Designing an antibody Fv against a bacterial DUF3820 family protein

The binder covers a patch of this DUF3820 family protein where a loop bearing lysine and arginine lies beside a helical surface of prolines and aromatic rings. All structures and binding effects described here are computed predictions, and none is measured.

Target sequence: MNPELIRDAINQVMPFGKYAGRRLFHLPEPYLVWFYQQGFPAGKLGEQLALMYEIKLNGLERVVAPLLDAD

Starting Fv: VH: EVQLVQSGAEVKKPGSSVKVSCKASGGSISDGDFSWVRQAPGQGLEWMGGIDSLAGEINYAQKFQGRVTITADESTSTAYMELSSLRSEDTAVYYCARGSNNPFDADLASWGQGTLVTVSS VL: NFMLTQPHSVSESPGKTVTISCTRSSGSIRSNGIYWYQQRPGSAPTTVIYRNTNRPSGVPDRFSGSIDSSSNSASLTISGLKTEDEADYYCQSYDSSLEAIVFGGGTKLTVL

In silico complex, binder last:
């Protein structure tokens, strides 16, 4: 796992939908599961959502949380 | 398919509280977002707050922050809305409503029958 | 945060077509989906349009929804008006920043 890719993904702000304005780290797991089932968006955001899905699936939230930007 | 049945009409004094219940049948309370919406006589719909089922969070409209409490009891499939410090302006029909079971919708797909709360001195 | 503005009332004759507008005050009308509800007197609202343009099962195809980005508005169009369409109509969206449902002020449709 590339730490730079993880840092970028978890700090990315969701640009649309019900949880727009949240960092991807804070998206509900069922919401990410829905994207996995329906398909992630194309491009960088889709890759970042897929990475966040894997982080939650593997229970790695506490491991990556220190990489969150300060508010 | 989900049926929402609310508690009966209430008459309240100013300064008191009211707690309205909403029982879901034909599905779980947590299968979609859950909201409380009120409508004063001759007026429009006003969202008070609700439960975000996917996030596991409860959100309140700014107007009601500090006066409204929304809770749920999964074991009885019942949601509650309690409004405190009642004023005559709180006279309204109070609806519960459940969103569709779809994370992309922020809707109110099923509605209870409404509960009239009258606040009079 | 934003408001949804609807005309207070509209009227039209049976068999004709009416359009009810819903204008968003700030931010894009496309940021979240638009939902339309019909409410008859003494009854709870029911959905006639979800996610901008979709009809639930059982809603006649003479009900249609649309979005116009240039005017930052949504529209509910009812063709072939019937007297049973006389009701109040509300648009609704979601404000992600407030995590709150937002209703329009409602439109009373009279069928004369």
């Amino acid at each position: 796992m590339n730490p730079e890719l993880i840092r970028d993904a978890i700090n990315q702000v969701m640009p649309f939908g019900k949880y727009a304005g949240r960092r991807l780290f804070h998206l509900p797991e069922p919401y990410l599961v829905w994207f996995y089932q329906q398909g992630f968006p194309a491009g960088k955001l889709g890759e970042q959502l897929a990475l966040m899905y894997e982080i939650k699936l593997n229970g790695l939230e506490r491991v990556v949380a220190p990489l969150l930007d300060a508010d | 398919e989900v049926q929402l049945v609310q508690s009966g009409a209430e008459v309240k004094k100013p300064g008191s509280s009211v707690k309205v219940s909403c029982k879901a049948s034909g599905g779980s309370i947590s299968d979609g977002d859950f909201s409380w919406v009120r409508q004063a006589p001759g007026q429009g719909l006003e969202w008070m707050g609700g439960i975000d089922s996917l996030a596991g969070e409860i959100n309140y409209a700014q107007k009601f922050q500090g006066r409204v409490t929304i809770t749920a009891d999964e074991s009885t499939s019942t949601a509650y809305m309690e409004l405190s410090s009642l004023r005559s302006e709180d006279t309204a029909v109070y609806y519960c409503a459940r969103g569709s079971n779809n994370p992309f919708d922020a809707d109110l797909a099923s509605w209870g029958q409404g509960t009239l709360v009258t606040v009079s001195s | 945060n934003f408001m949804l503005t609807q005309p207070h009332s509209v009227s039209e004759s049976p068999g004709k077509t009416v359009t009810i507008s819903c204008t968003r005050s700030s931010g894009s009308i496309r940021s979240n989906g638009i939902y339309w509800y019909q409410q008859r007197p003494g009854s709870a609202p029911t959905t006639v349009i979800y996610r901008n343009t979709n009809r639930p099962s059982g809603v006649p195809d003479r009900f249609s929804g649309s979005i116009d980005s240039s005017s930052n508005s949504a529209s509910l169009t009812i063709s072939g008006l019937k007297t049973e369409d006389e009701a109040d109509y509300y648009c609704q969206s979601y404000d992600s920043s407030l995590e709150a449902i937002v209703f329009g002020g409602g439109t009373k449709l009279t069928v004369l």

Numbering is sequential along each chain. Binder residues are marked VH or VL, and unmarked residues belong to the target. At the start, VH Asp33 and VH Asp52 form salt bridges with Lys18, while VH Glu57 and VL Glu99 pair with Arg22. VH Leu54, VH Pro103 and VH Phe104 lie against the helical surface.

Round 1. What does VH Pro103→His do in CDR-H3?

Prediction: The swap is predicted to be harmful. Histidine keeps proline's contacts with Tyr31 and Trp34 and adds a hydrogen bond from its backbone to Tyr31. Contacts shift elsewhere, however, with VL Tyr94 leaving Lys18. Proline's compact, rigid ring may help seat the binder.

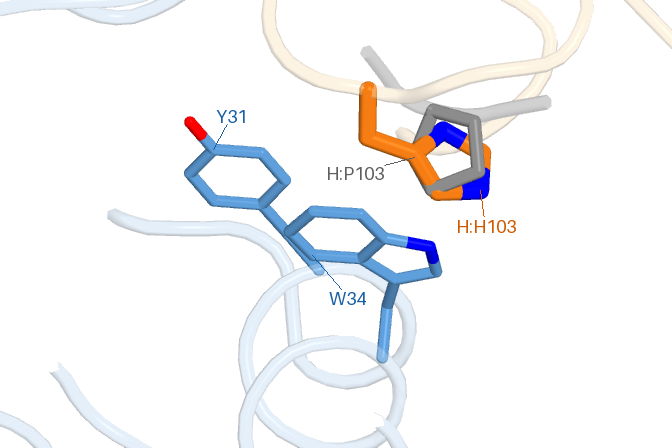
VH Pro103→His beside Tyr31 and Trp34, with the old side chain gray, the new one orange and target residues blue. Throughout, dashed lines are the polar contacts of just the one model drawn; the text counts only contacts that most of the models share.

Round 2. How does VH Ala55→Thr + VH Pro103→Leu fare?

Prediction: Predicted affinity is lower. Threonine rests against Pro28, which alanine only grazes, and leucine meets Tyr31 and Trp34 as proline does. VH Asp52 loses its packing with Tyr19. Neither swap can be blamed separately.

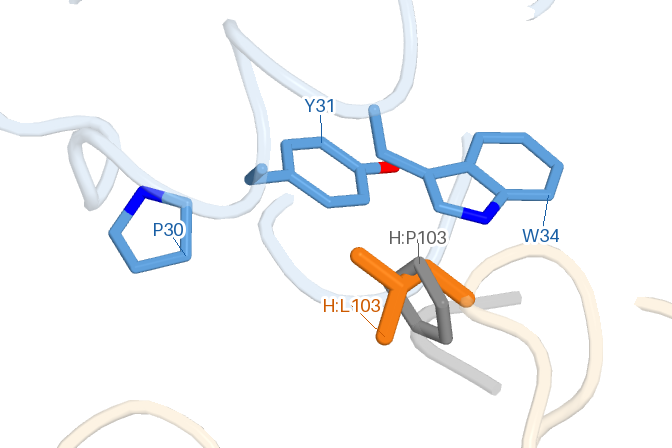
VH Pro103→Leu with target Pro30, Tyr31 and Trp34.

Round 3. What follows from VH Asp52→Ser in CDR-H2?

Prediction: This gives lower predicted affinity. Aspartate pairs with Lys18 and both touches and hydrogen-bonds to Tyr19. The serine variant cannot be placed reliably, so its contacts are unknown, but a shorter, neutral side chain cannot supply that salt bridge.

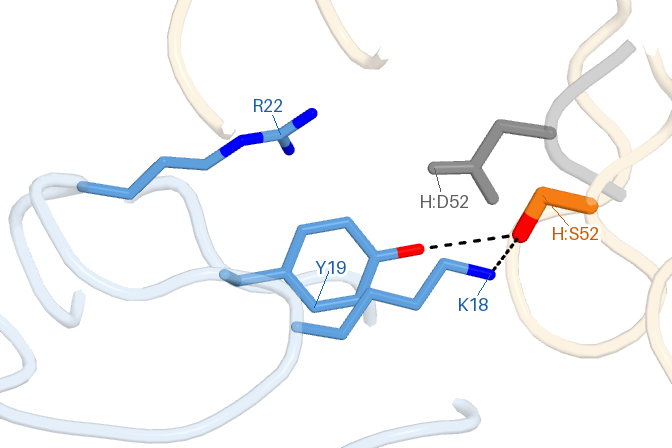
VH Asp52→Ser with target Lys18, Tyr19 and Arg22.

Round 4. What is the effect of VH Glu57→Tyr?

Prediction: It is predicted to be harmful. The salt bridge from this CDR-H2 position to Arg22 becomes a hydrogen bond, and VL Ser96 loses its bond to the Gly17 backbone. Giving up a charge pair probably outweighs the contacts gained elsewhere.

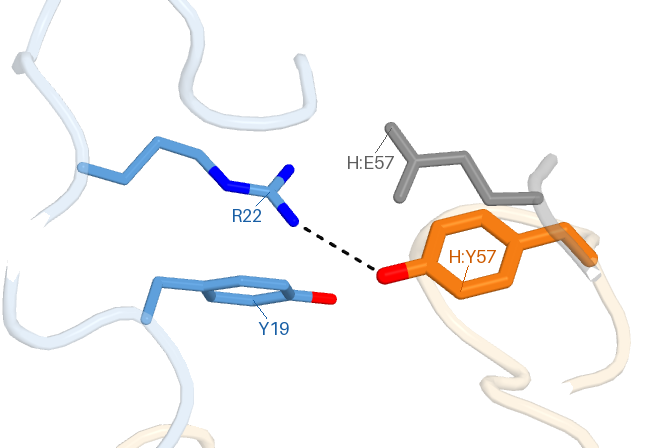
VH Glu57→Tyr near target Tyr19 and Arg22.

Round 5. How does VH Pro103→Arg compare?

Prediction: Predicted affinity is lower than with proline, which nestles against Tyr31 and Trp34. No dependable arrangement emerges for the arginine variant. A long, flexible, charged side chain may suit this site poorly, though there are no contacts to confirm it.

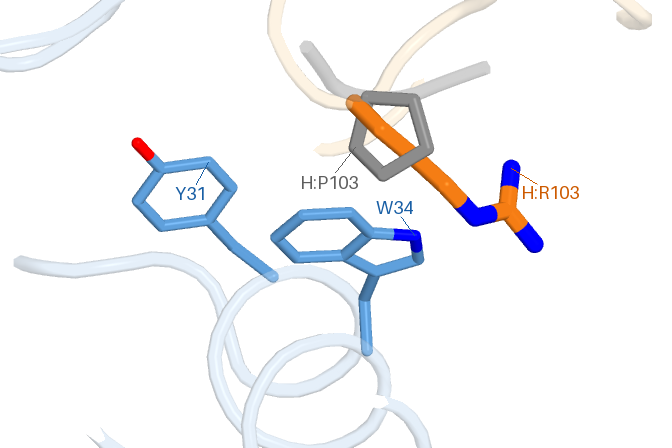
VH Pro103→Arg beside target Tyr31 and Trp34.

Round 6. What happens with VH Asn102→Asp?

Prediction: The swap is predicted to be harmless, with no clear gain, and is not kept. These similarly shaped side chains both lean on Trp34, suggesting that this CDR-H3 contact tolerates a negative charge.

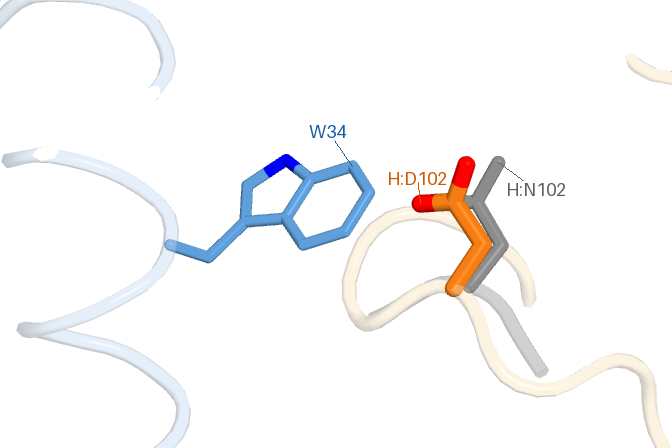
VH Asn102→Asp beside target Trp34.

Round 7. What does VL Ser96→Thr do in CDR-L3?

Prediction: Threonine brings lower predicted affinity. It still touches Ala20 but lacks serine's hydrogen bonds to the backbone of Gly17 and Lys18. The added methyl group may keep the hydroxyl from lining up with the target loop.

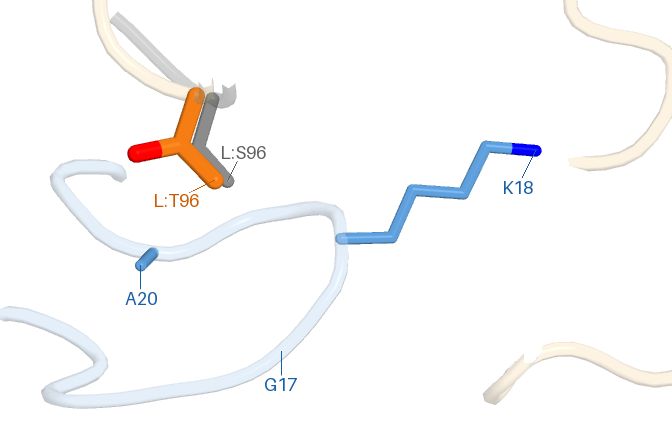
VL Ser96→Thr with target Gly17, Lys18 and Ala20.

Round 8. How does VH Ala55→Glu fare in CDR-H2?

Prediction: Predicted affinity is higher, making this the best design so far. Alanine only brushes Tyr19, Arg22 and Pro28, whereas glutamate forms a salt bridge with Arg22 and lies against Pro28. Its length probably lets it serve both a charged and a nonpolar neighbour. The wider interface also changes: CDR-H3 gains hydrogen bonds to Trp34 and Lys18, while the salt bridges from VH Asp52 to Lys18 and VH Glu57 to Arg22 are lost.

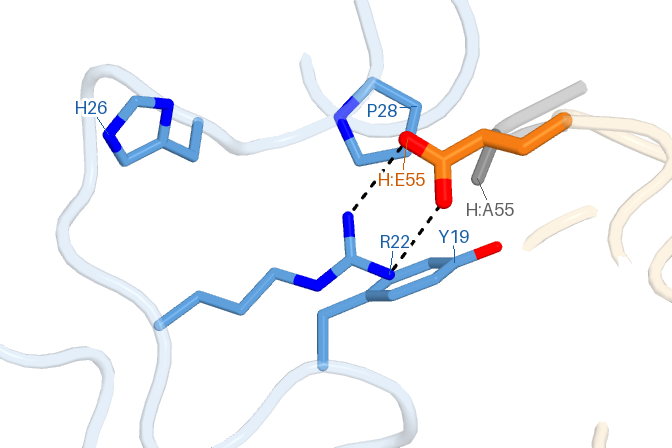
VH Ala55→Glu among target Tyr19, Arg22, His26 and Pro28.

Round 9. With VH Glu55 in place, what does VL Arg30→Gly do?

Prediction: It is predicted to be helpful and is carried forward. Neither residue at this CDR-L1 position holds a lasting contact with the target. Elsewhere, VH Asp52 regains its Lys18 salt bridge and VH Phe104 meets Phe16 and Gly17, while the two new CDR-H3 hydrogen bonds disappear and VH Leu54 leaves Pro28. The benefit seems indirect, perhaps from a more pliable loop or less positive charge near a basic patch.

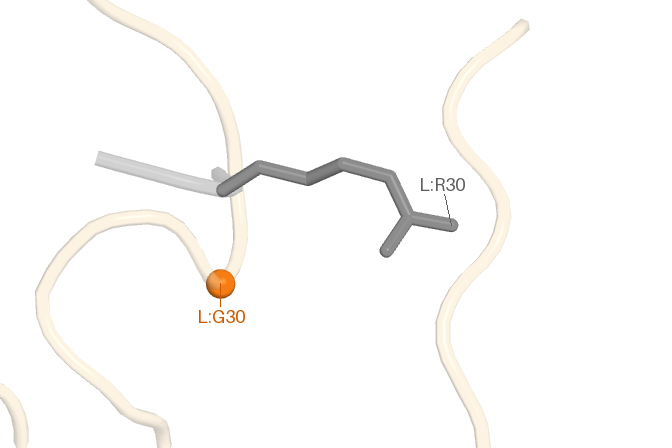
VL Arg30→Gly, with the old binder overlaid on the new pose and no target residue near enough to draw.

Round 10. What comes of VH Glu57→Thr + VL Ile101→Ala?

Prediction: Together they give higher predicted affinity, and both join the best design so far. Neither position engages the target steadily before or after, VH Glu57 having already lost Arg22. VH Asp52 recovers its packing with Tyr19, as does VH Leu54 with Pro28. Smaller side chains may let the loops settle, but the credit cannot be divided.

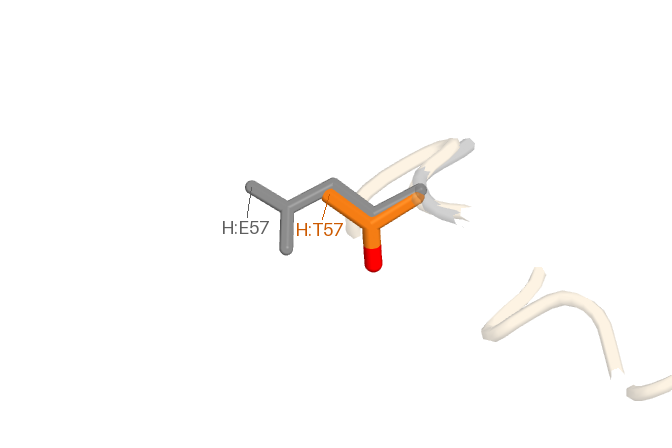
VH Glu57→Thr, with no target residue near enough to draw.

Round 11. What is the effect of VH Leu54→Phe?

Prediction: The swap is predicted to be harmful. Phenylalanine keeps leucine's contacts with Tyr19, Pro28 and Tyr31 and adds Pro30. VH Phe104 gains Phe35 but loses Gly17 and its backbone hydrogen bond with Lys18. The bulkier ring may shift CDR-H3 away from the target loop.

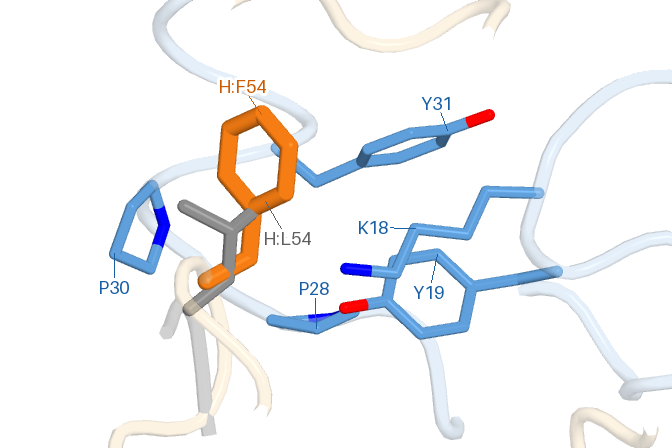
VH Leu54→Phe among target Tyr19, Pro28, Pro30 and Tyr31.

Round 12. How does VL Ser96→Trp compare?

Prediction: Predicted affinity is lower. By now serine touches Tyr19, hydrogen-bonds to the Ala20 backbone and bonds through its own backbone to Arg22. Tryptophan keeps all of this and adds packing with Gly21 and Arg22, so the contacts do not explain the drop.

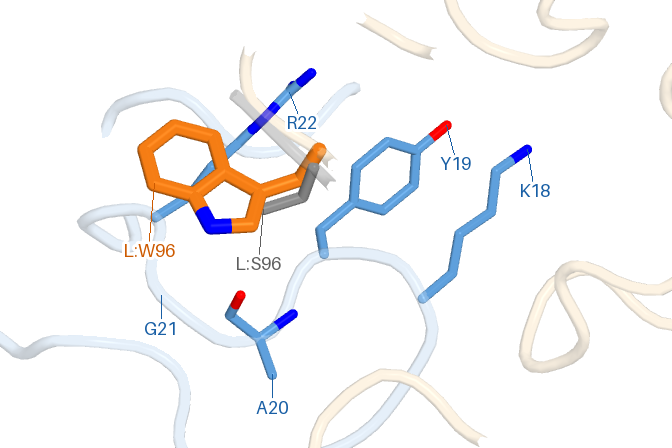
VL Ser96→Trp with target Tyr19, Ala20, Gly21 and Arg22.

Round 13. What does VL Ser31→Val do in CDR-L1?

Prediction: Predicted affinity is about the same, so serine stays. Valine adds a contact with Ala20 and preserves the hydrogen bond with Gly17, which joins two backbones and needs no particular side chain.

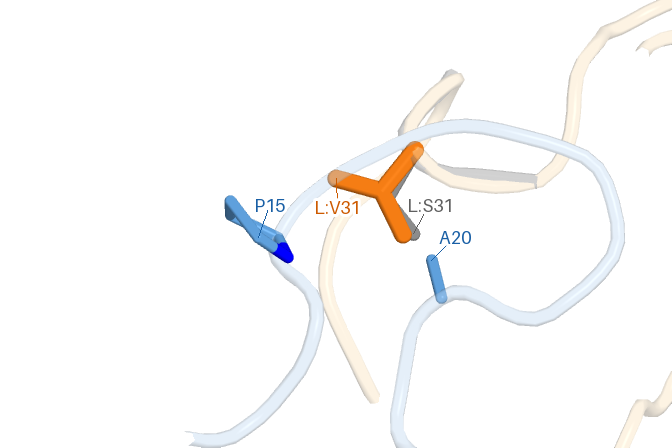
VL Ser31→Val near target Pro15 and Ala20.

Round 14. What about VL Ser31→Met?

Prediction: This is predicted to be harmless but no improvement, and is not kept. The Gly17 bond persists, methionine reaches Ala20, and VH Phe104 picks up Phe35. Extra nonpolar contact here appears to count for little.

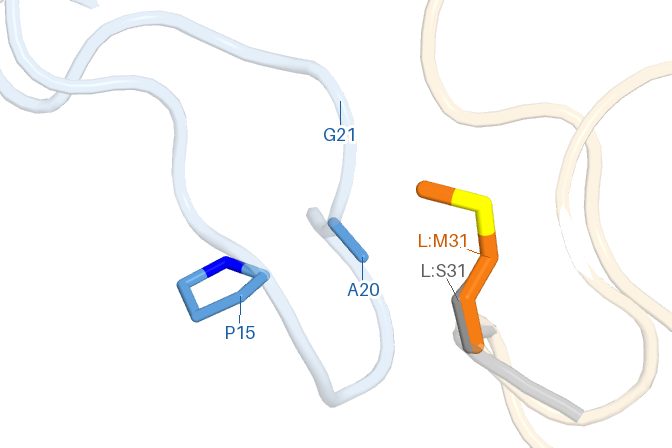
VL Ser31→Met near target Pro15, Ala20 and Gly21.

Round 15. How does VH Asp33→Glu + VH Leu54→Val fare?

Prediction: The pair has lower predicted affinity. Glutamate retains the Lys18 salt bridge and adds packing there, while valine keeps Tyr19 and Pro28 but trades Tyr31 for Pro30. VH Phe104 gains aromatic contacts, yet packing is lost between VH Asp52 and Tyr19 and between VH Pro103 and Tyr31. Either change in length could disturb the fit.

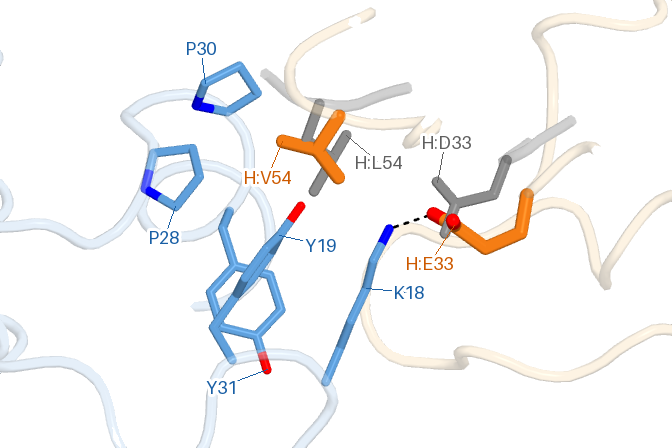
VH Asp33→Glu + VH Leu54→Val with target Lys18, Tyr19, Pro28, Pro30 and Tyr31.

Round 16. What does VH Pro103→His do on the best design so far?

Prediction: As in round 1, it is predicted to be harmful. Both residues contact Tyr31 and Trp34, so the contacts offer no explanation. The repeated result suggests that proline's shape or backbone restraint matters.

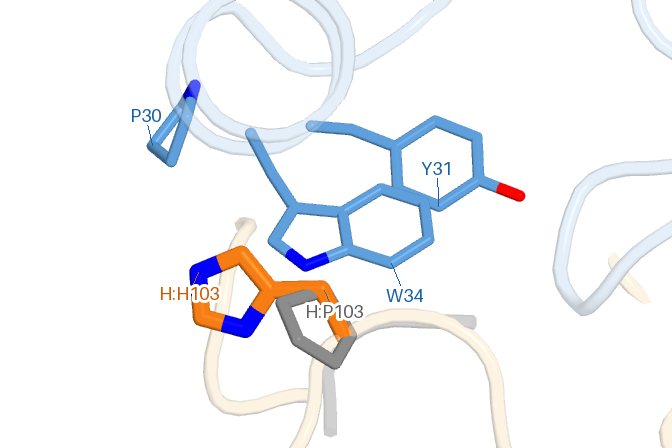
VH Pro103→His with target Pro30, Tyr31 and Trp34.

Round 17. What follows from VH Leu54→Gln + VH Pro103→Phe?

Prediction: Predicted affinity is lower. Glutamine keeps leucine's partners, Tyr19, Pro28 and Tyr31, and phenylalanine adds Pro30 to proline's Tyr31 and Trp34. A polar amide on a largely nonpolar surface could be costly, as could losing proline, but this round cannot separate them.

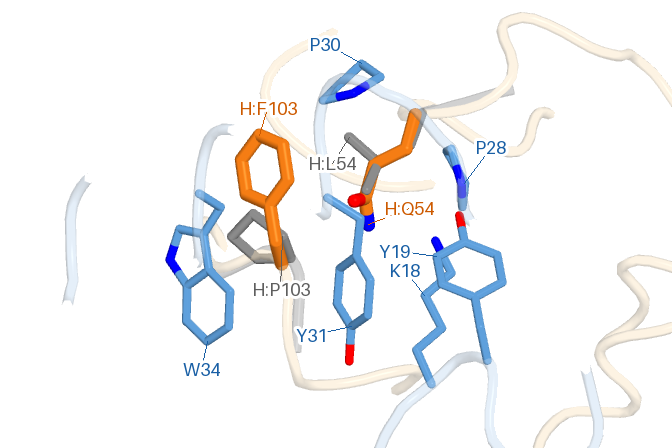
VH Leu54→Gln + VH Pro103→Phe with target Tyr19, Pro28, Pro30, Tyr31 and Trp34.

The best design overall comes from round 10 and carries VH Ala55→Glu + VH Glu57→Thr + VL Arg30→Gly + VL Ile101→Ala. Its predicted affinity is far higher than the starting design's, and its interface is modelled with confidence.

Final Fv: VH: EVQLVQSGAEVKKPGSSVKVSCKASGGSISDGDFSWVRQAPGQGLEWMGGIDSLEGTINYAQKFQGRVTITADESTSTAYMELSSLRSEDTAVYYCARGSNNPFDADLASWGQGTLVTVSS VL: NFMLTQPHSVSESPGKTVTISCTRSSGSIGSNGIYWYQQRPGSAPTTVIYRNTNRPSGVPDRFSGSIDSSSNSASLTISGLKTEDEADYYCQSYDSSLEAAVFGGGTKLTVL

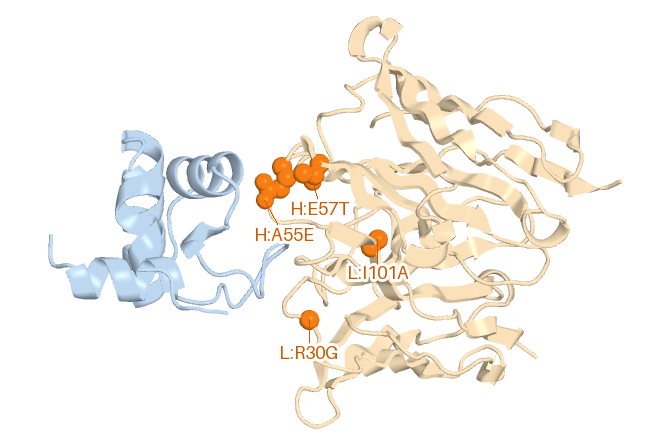
The whole final complex, with the target pale blue, the binder pale orange and side chains that differ from the start as orange spheres.

Against this target, the predictions favor acidic side chains that reach the basic loop: VH Asp33 and VH Asp52 for Lys18, and VH Glu55 and VL Glu99 for Arg22. VL Ser31, VL Asn32 and VL Ser96 hydrogen-bond to that loop's backbone, while VL Tyr94 and VH Ala106 flank Lys18. The target's rings favor fitted nonpolar partners, with VH Leu54 on Tyr19, Pro28 and Tyr31, VH Pro103 on Tyr31 and Trp34, and VH Phe104 spanning Phe16 and Trp34.

Outside the direct contacts, the predictions favor VL Gly30 and, as a pair, VH Thr57 and VL Ala101. They tolerate valine or methionine at VL 31 and aspartate at VH 102. They argue against removing an acid engaged in a salt bridge, replacing VH Pro103, or enlarging VH Leu54 or VL Ser96, even when the larger side chain touches more of the target.